The target was a bacterial 6,7-dimethyl-8-ribityllumazine synthase, with this sequence: MRKLAIVVSEFNSLITDKMLEGALEEAYAQGLKDSQICIKKVPGAVELPYAAKLLAETKEFDAIVLLGCVIRGETDHYDYVCDQVSYGTQKVMHQYNLPVIFGILTTHNKEQALERVGGKKGHKGKYSIQAAITMAKMKKDILEQGV

The starting design was a 94-residue minibinder: GKKKYTEEELQKLFDEIMKELKELRKKMKDYMKKEDKPDFEDTEENKEEAEELKRQFKRLMEASKKYLKYFPLKQQKEFFIAFQFQVEFIFFNR

In silico complex, binder last:
């Protein structure tokens, strides 16, 4: 992997800061240097696909990881937000033929989210980096070495 | 040299693979909806359901690997994108 982008939403920062910390820990464990990691922050989860589009347009990245947290009890529009972010992510992937990892927690409550950022359900941030590296490698194997 | 597979054979295989991916994606989405509910418990039944979905994906990936390079590039890209959700499921439900 040459370069990885991470976009993290600031809404629910207690959760998303933990996601970013675990993501960076995993990226370093996988051998990525600081110069290979671009971190951008956006206000909330709905802004994640747009930031992904902007980063994809630079053509600098082998994958983009989106980190966010949307909790049902904190918004009247939970289903709409989740659908909008999922759809936007898919559009960027198709448009740029680029892995864009949906590392966004969509949970019913804050306790479920905490369980998934270093609790009993593992760490979504770390897993998102693992998925990004896997998909970038798979893309390279299929498109650059399979012909 | 002659191609190992005809275009018709490759198209049928691609269609079957994509159908199986779509069906697996639906099962994984249904599991995630159940997991999202506040009364969800990590029972042995639920854990085994998640593990079986992971096994189904791994079998499908292994079965598909040897054909990928023979598909037209556009179909290779479609296959790649369709797999990402399932790869995320594997990592996110470890």
């Amino acid at each position: 992997m040459r370069k990885l982008a991470i976009v993290v939403s600031e809404f629910n920062s207690l959760i998303t800061d933990k996601m970013l910390e675990g993501a960076l820990e995993e990226a370093y464990a996988q051998g990525l240097k600081d110069s290979q990691i671009c971190i951008k922050k956006v206000p909330g989860a709905v802004e994640l696909p747009y930031a992904a589009k902007l980063l994809a347009e630079t053509k600098e990245f082998d994958a983009i990881v989106l980190l966010g947290c949307v909790i049902r009890g904190e918004t009247d529009h939970y289903d709409y937000v989740c659908d909008q972010v999922s759809y936007g992510t898919q559009k960027v992937m198709h448009q740029y033929n680029l892995p864009v990892i949906f590392g966004i927690l969509t949970t019913h409550n804050k306790e479920q989210a905490l369980e998934r950022v270093g609790g009993k359900k593992g760490h979504k941030g770390k897993y998102s980096i693992q998925a990004a590296i896997t998909m970038a490698k798979m893309k390279k194997d299929i498109l650059e070495q399979g012909v | 040299g002659k191609k190992k597979y005809t275009e018709e054979e490759l198209q049928k295989l691609f269609d079957e693979i994509m159908k199986e991916l779509k069906e697996l994606r639906k099962k994984m989405k249904d599991y995630m909806k159940k997991e999202d509910k506040p009364d969800f418990e990590d029972t042995e039944e639920n854990k085994e359901e998640a593990e079986e979905l992971k096994r189904q994906f791994k079998r499908l990936m292994e079965a598909s690997k040897k054909y990928l390079k023979y598909f037209p590039l556009k179909q290779q890209k479609e296959f790649f994108i369709a797999f990402q959700f399932q790869v995320e499921f594997i990592f996110f439900n470890r």

The site ran across target helices and the strands and loops beside them, and the binder's third helix covered most of it. On that helix, F80 sat against target P99, M135, M138 and K139, while Q84 and E88 hydrogen-bonded to the target's strand backbone at V100 and F102. Further along, binder F91 and F92 lay against the target helix spanning K124 to T134. In a smaller, polar patch, the binder's first helix and the following loop met target Q112 and K121. All structures and binding outcomes here were computed, not measured.

## Candidate 1: E88→K and F92→V

With E88→K and F92→V, affinity for the target was predicted to fall sharply from that of the starting design. Binder E88 had hydrogen-bonded to the backbone of target F102, and binder F92 had rested against target K124, Y127 and S128. The variant could not be placed reliably, so its contacts were unknown. The charge reversal, the loss of the ring or both could have been responsible.

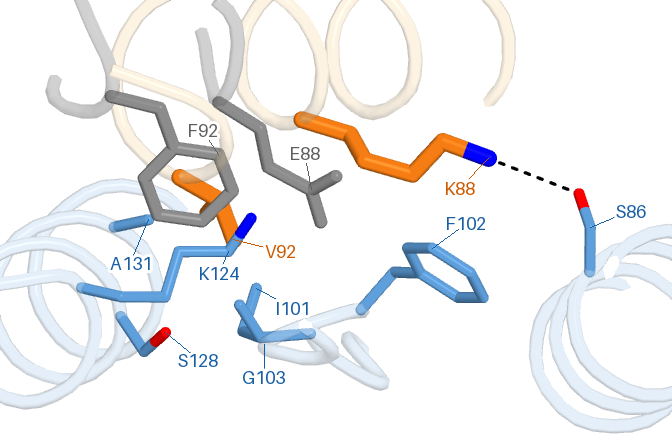
E88→K and F92→V, with old side chains in gray, new ones in orange and target residues, including F102, K124 and S128, in blue. Dashes in these pictures mark polar contacts in a single prediction; only those that persist from model to model count as bonds in the text.

## Candidate 2: R94→Q

R94→Q seemed to leave predicted affinity much higher, and this became the best design so far. Arginine and glutamine at the binder's C-terminus both leaned on target Y127 and hydrogen-bonded to target Q130. Elsewhere, binder F83 reached target I142, while binder M61, V87 and F91 lost touch with target M138, A131 and Y127, respectively. These shifts did not explain so large a gain.

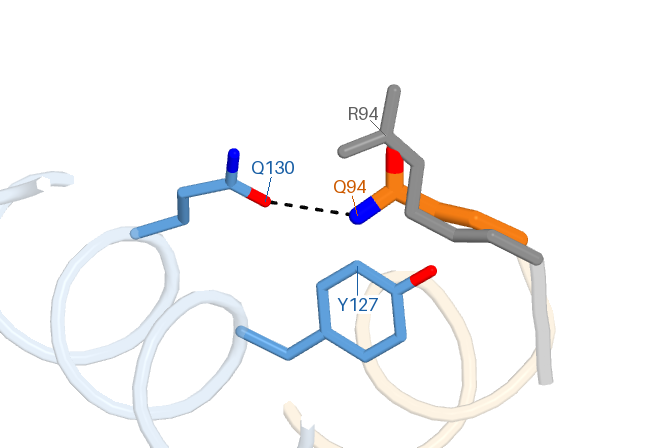
R94→Q beside target Y127 and Q130.

## Candidate 3: D36→N and F83→Y

Together, D36→N and F83→Y appeared to improve modelled binding, and both were carried forward. In the binder's first helix, N36 kept the aspartate's backbone hydrogen bond to target Q112, added another to target H108 and bonded to the backbone of target T106. An amide can donate a hydrogen bond where a carboxylate cannot, which may have suited this patch.

Binder Y83 stayed on target M135 and M138 but left I142, which binder Q76 now touched. Binder E35 also gained salt bridges to target R116 and K121. Neither substitution could be credited separately.

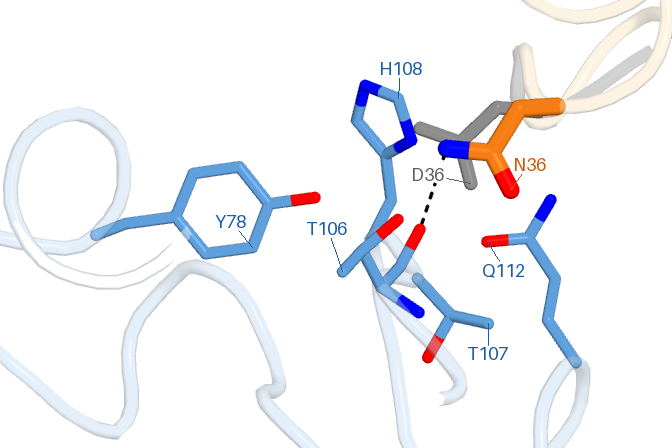
D36→N with target T106, T107, H108 and Q112.

## Candidate 4: E35→Q and F91→T

The variant with E35→Q and F91→T was predicted to bind far more weakly than the best design so far. Neutral Q35 on the binder gave up the salt bridges to target R116 and K121 and only grazed R116. Binder F91 had covered target Q130, A131 and T134, whereas the smaller threonine met Y127 instead. Binder V87 and F92 also lost some packing. Both the missing charge and the missing ring were plausible causes.

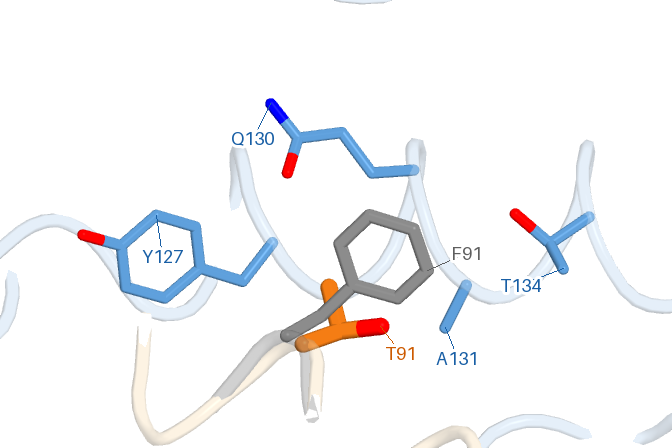
F91→T among target Y127, Q130, A131 and T134.

## Candidate 5: F80→S and F91→R

For F80→S with F91→R, the prediction was that binding went steeply down. Binder F80 had filled the surface formed by target P99, M135, M138 and K139, and binder F91 had lain over target Q130, A131 and T134. No dependable bound arrangement emerged for the variant. Replacing these rings with a small polar group and a charged one probably removed important nonpolar packing, though the share of each was unknown.

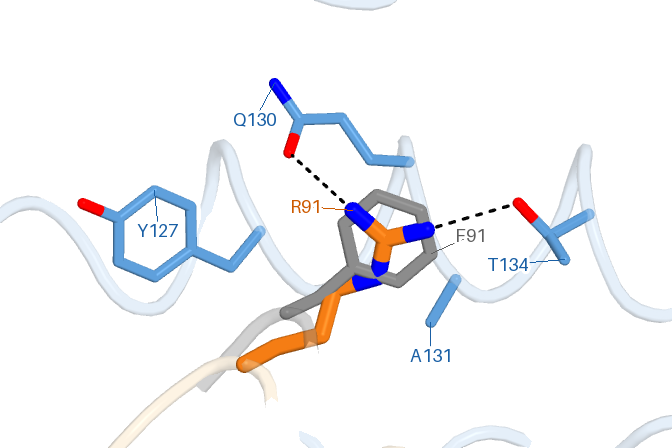
F91→R facing target Y127, Q130, A131 and T134.

## Candidate 6: I81→H

With I81→H, affinity was expected to stay about where it was, and isoleucine was retained. Both side chains, on the binder's third helix, rested against target M93 and H94. Histidine added a hydrogen bond to target N97 without evident benefit, perhaps because a polar group must give up bonds to water to make one.

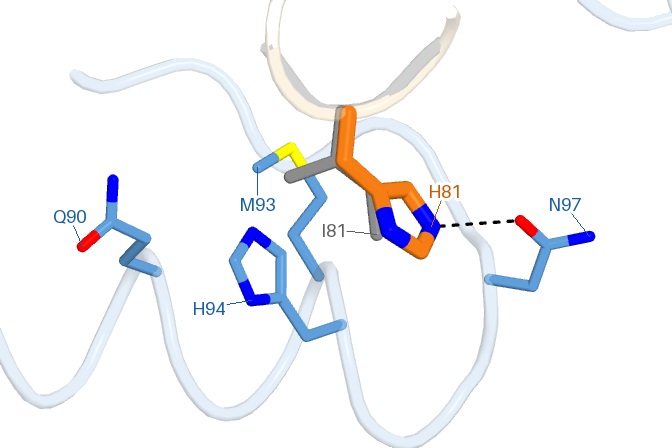
I81→H near target M93, H94 and N97.

## Candidate 7: Q76→F and E88→D

Q76→F and E88→D seemed to leave computed affinity far lower. Binder Q76 had touched target I142, while binder E88 had lain against target I101 and bonded to the F102 backbone. The variant's position was too uncertain to assign contacts. Aspartate keeps the charge but is one carbon shorter and may have fallen short of the strand, although the new phenylalanine could also have contributed.

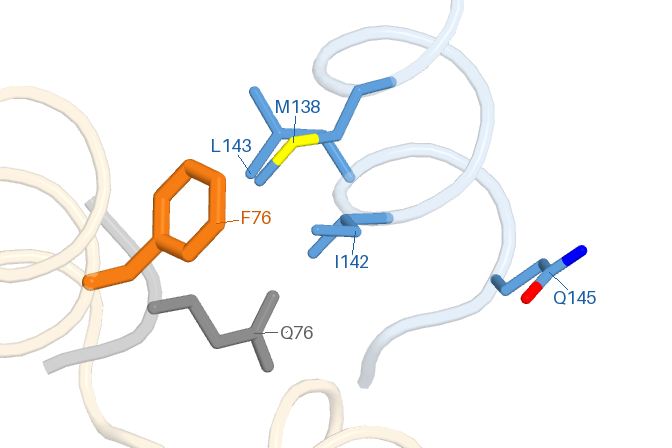
Q76→F with target M138, I142, L143 and Q145.

## Candidate 8: N36→S and F40→D

N36→S with F40→D appeared to impair predicted binding. Binder S36 preserved the main-chain hydrogen bonds to target H108 and Q112 but lost the bond to the target's T106 backbone, suggesting that this one needed the amide. In the binder's loop, F40 had only brushed target K121, and D40 made no lasting contact despite its complementary charge. Either substitution could have carried the cost.

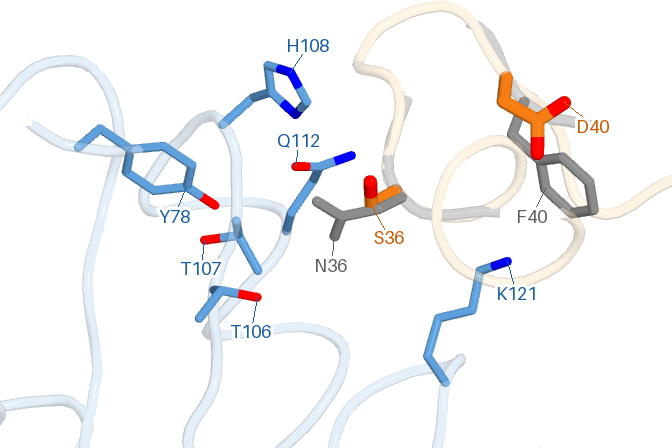
N36→S and F40→D alongside target T106, H108, Q112 and K121.

## Candidate 9: Q94→R

The Q94→R variant was a weaker predicted binder than the best design so far. Restoring the arginine preserved the packing against target Y127 and the hydrogen bond to target Q130, while binder E35 lost its salt bridge to target R116. The preference for glutamine agreed with candidate 2, and again the local contacts did not account for it.

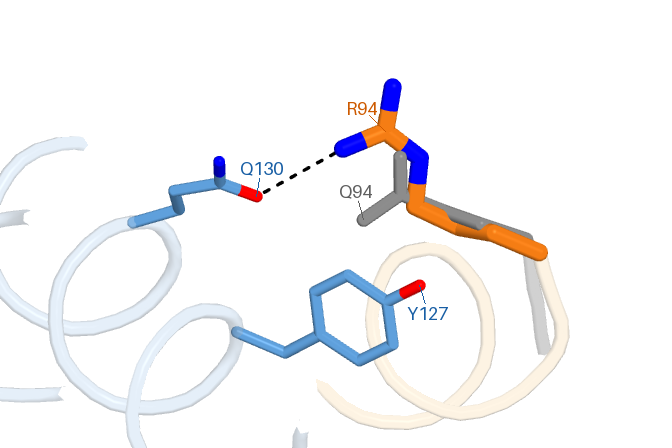
Q94→R next to target Y127 and Q130.

## Candidate 10: I81→T and V87→I

The call for I81→T with V87→I was a large drop in predicted binding. At binder position 81, threonine kept target H94 but lost M93. Binder V87 had fitted against target A131, T134 and M135, yet the larger isoleucine touched only M135. The extra carbon may have fitted poorly against the target helix, but its effect could not be separated from that of T81.

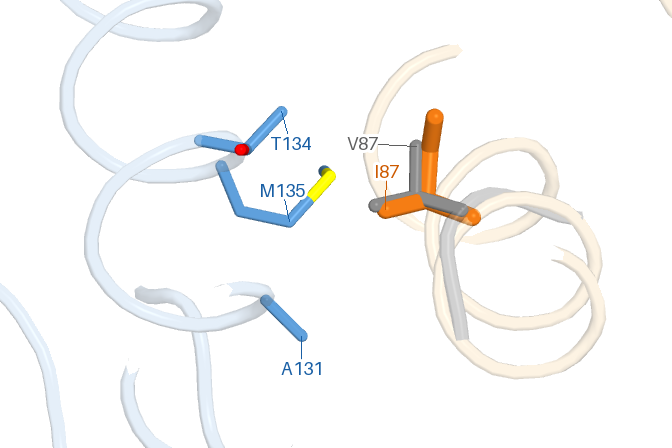
V87→I opposite target A131, T134 and M135.

## Candidate 11: P38→Q

With P38→Q, affinity was predicted to decrease greatly. The binder's loop proline had rested on target H108, and glutamine kept that contact and added a hydrogen bond to it. However, binder E35 lost its salt bridges to target R116 and K121. Proline restricts the backbone, so it may have held this region in a shape that supported those bridges.

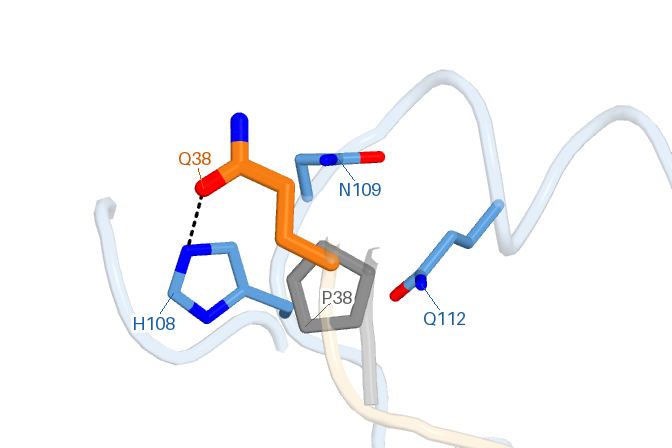
P38→Q beside target H108, N109 and Q112.

## Candidate 12: F92→I

F92→I seemed to leave modelled affinity much lower. The binder's phenylalanine had nestled among target F102, K124, Y127 and S128, whereas isoleucine merely skimmed K124 and Y127. Binder F91 picked up target Y127, but binder E35 lost its salt bridges. Hydrophobicity alone was apparently insufficient, and the reach of a broad ring probably mattered, which was also consistent with candidate 1.

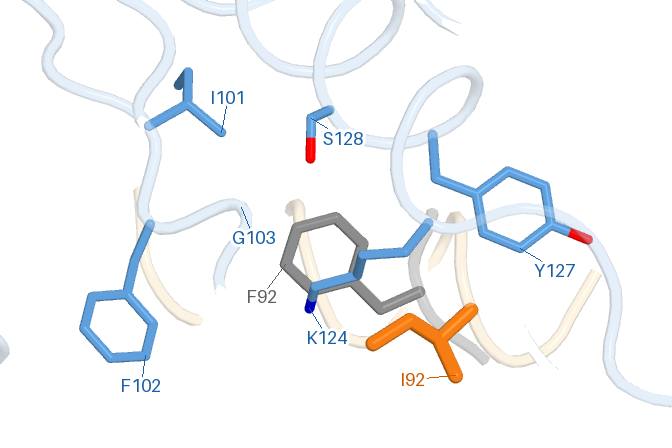
F92→I among target F102, K124, Y127 and S128.

## Candidate 13: F80→W and E88→D

F80→W and E88→D appeared to impair computed binding severely. Binder F80 had occupied the patch around target P99 and M135, and binder E88 had bonded to the target's F102 backbone, but the variant gave no trustworthy complex to compare. Tryptophan may have been too bulky. E88→D was shared with candidate 7, which made it a suspect too, though it was never tested alone.

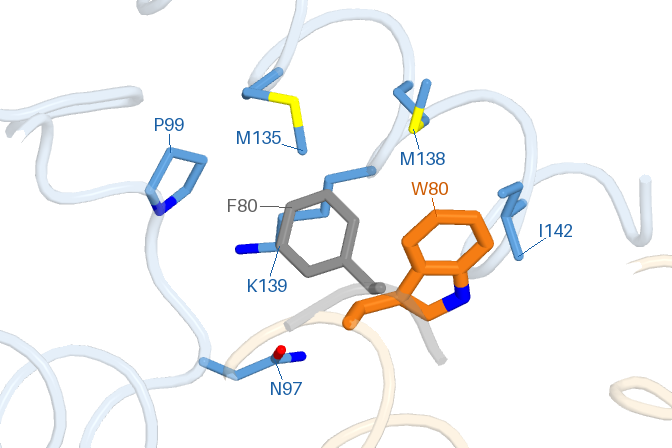
F80→W with target P99, M135, M138 and K139.

## Candidate 14: Q76→R

The Q76→R variant was predicted to bind more strongly than the best design so far and replaced it. On the binder's third helix, arginine kept the glutamine's contact with target I142 and added hydrogen bonds to the backbone of target I142 and L143. Carbonyls at the end of a helix often lack partners, and a long, positively charged donor probably suited them.

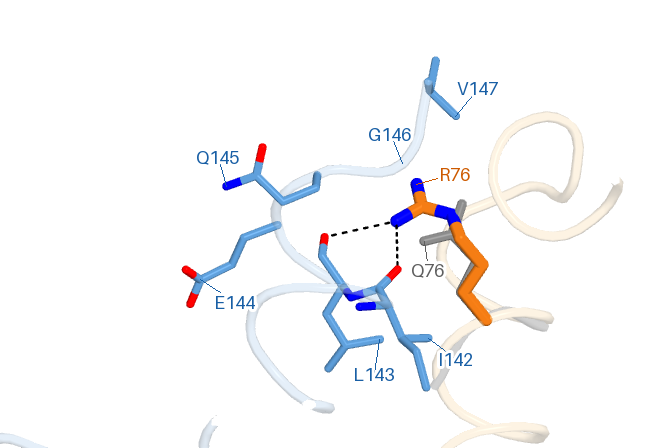
Q76→R near target I142, L143, E144 and Q145.

## Candidate 15: I81→V

For I81→V, predicted binding was essentially flat, and the substitution was not kept. In this background binder I81 touched target H94, while valine touched both M93 and H94. Binder F80 meanwhile lost contact with target M138. As with histidine, position 81 seemed to tolerate a change of shape.

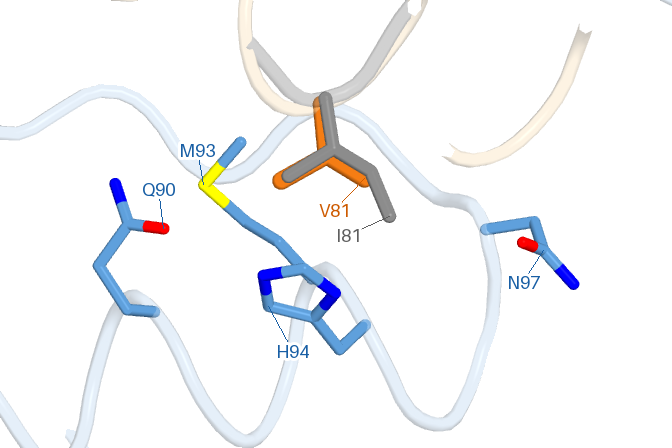
I81→V alongside target Q90, M93, H94 and N97.

## Candidate 16: L73→A and K77→L

With L73→A and K77→L, affinity was expected to decrease. Binder L73 had made glancing contact with target L143, which alanine did not sustain. Binder L77 lay against target N97 and L143, just as the lysine had. Further away, binder E35 lost its bridge to target R116 and binder F92 lost target F102. The modest local changes gave no clear explanation, though the distant losses suggested a shift in how the binder sat.

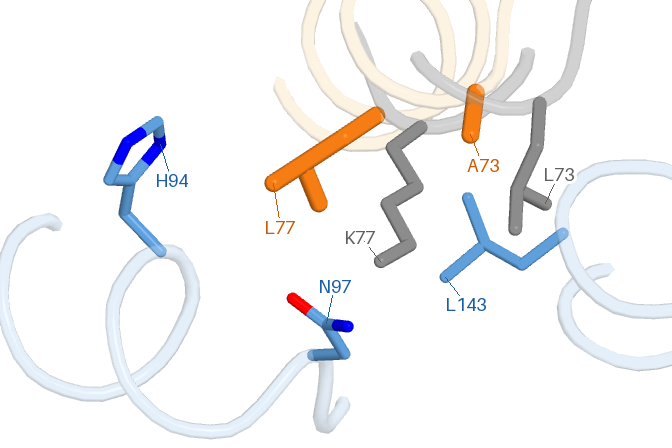
L73→A and K77→L with target H94, N97 and L143.

## Candidate 17: Y83→I and F91→Y

Y83→I and F91→Y seemed to leave predicted affinity higher, and both entered the best design so far. Binder Y91 kept the ring's packing against target Q130, A131 and T134 and added a hydrogen bond to T134. Binder I83 retained target M138 but gave up M135. Adding a hydroxyl without sacrificing the ring was a plausible source of the gain, but neither substitution was isolated.

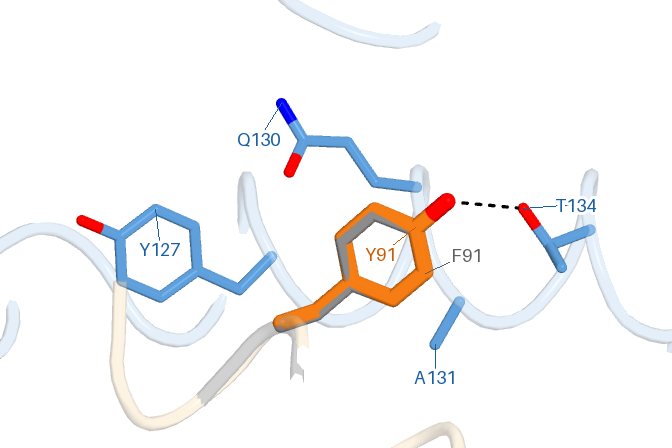
F91→Y against target Y127, Q130, A131 and T134.

## Candidate 18: Q84→V and E88→Q

The variant with Q84→V and E88→Q was about level with the best design so far in predicted binding, and it was not adopted. Binder V84 kept target M93 and M135, exchanged I101 for P99 and lost the hydrogen bond to the V100 backbone. Binder Q88, like glutamate, touched target I101 and bonded to the F102 backbone, suggesting that reach mattered more than charge. Binder R76 and I81 gained some packing, so gains and losses may have cancelled.

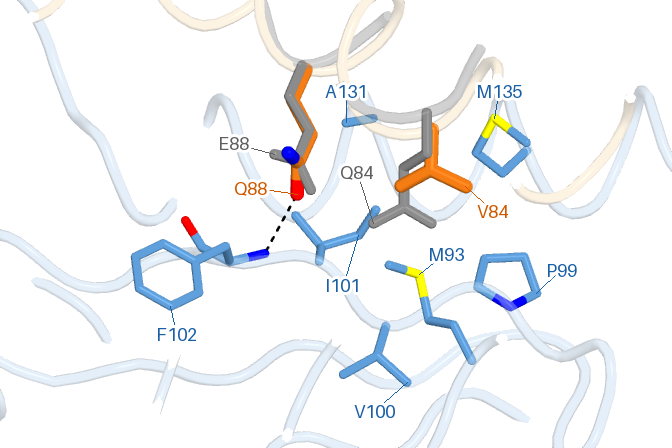
Q84→V and E88→Q with target M93, P99, V100, I101, F102 and M135.

## What the predictions favored

The best design overall was candidate 17, which carried D36→N, Q76→R, F83→I, F91→Y and R94→Q relative to the start. It had a confidently modelled interface and was predicted to bind far better than the starting design.

Its sequence was: GKKKYTEEELQKLFDEIMKELKELRKKMKDYMKKENKPDFEDTEENKEEAEELKRQFKRLMEASKKYLKYFPLKQRKEFFIAIQFQVEFIYFNQ

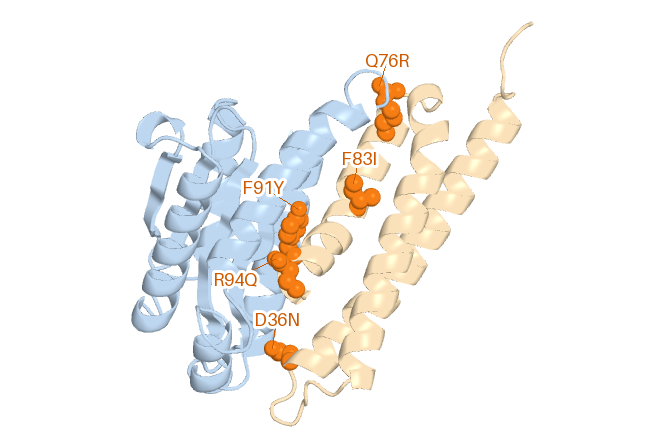
The whole final complex, with the target in pale blue, the binder in pale orange and side chains that differ from the start as orange spheres.

The predictions favored a binder helix with aromatic side chains at positions 80, 91 and 92. Phenylalanine at 80 filled the patch around target P99 and M135, tyrosine at 91 packed against and bonded to target T134, and phenylalanine at 92 reached between target F102 and Y127. Only position 92 was tested alone. Between these rings, the preferred binder had a compact valine at 87 and a side chain at 88 long enough to hydrogen-bond to the target strand, either glutamate or, alongside V84, glutamine. Binder positions 81 and 83 were more accommodating.

At the ends of that helix, the predictions favored arginine at binder position 76, donating to the target backbone at I142 and L143, and glutamine over arginine at 94. In the polar patch, they favored binder E35 paired with target R116 and K121, an amide at binder position 36 and proline at 38.

They disfavored replacing that proline with glutamine or the ring at 92 with a branched aliphatic side chain. On the less certain evidence of paired substitutions, they also disfavored serine or tryptophan at binder position 80, threonine at 81, isoleucine at 87, aspartate or lysine at 88, and threonine or arginine at 91. An extra hydrogen bond was not always enough to raise predicted affinity, and a substitution was best judged together with the packing and salt bridges across the rest of the interface.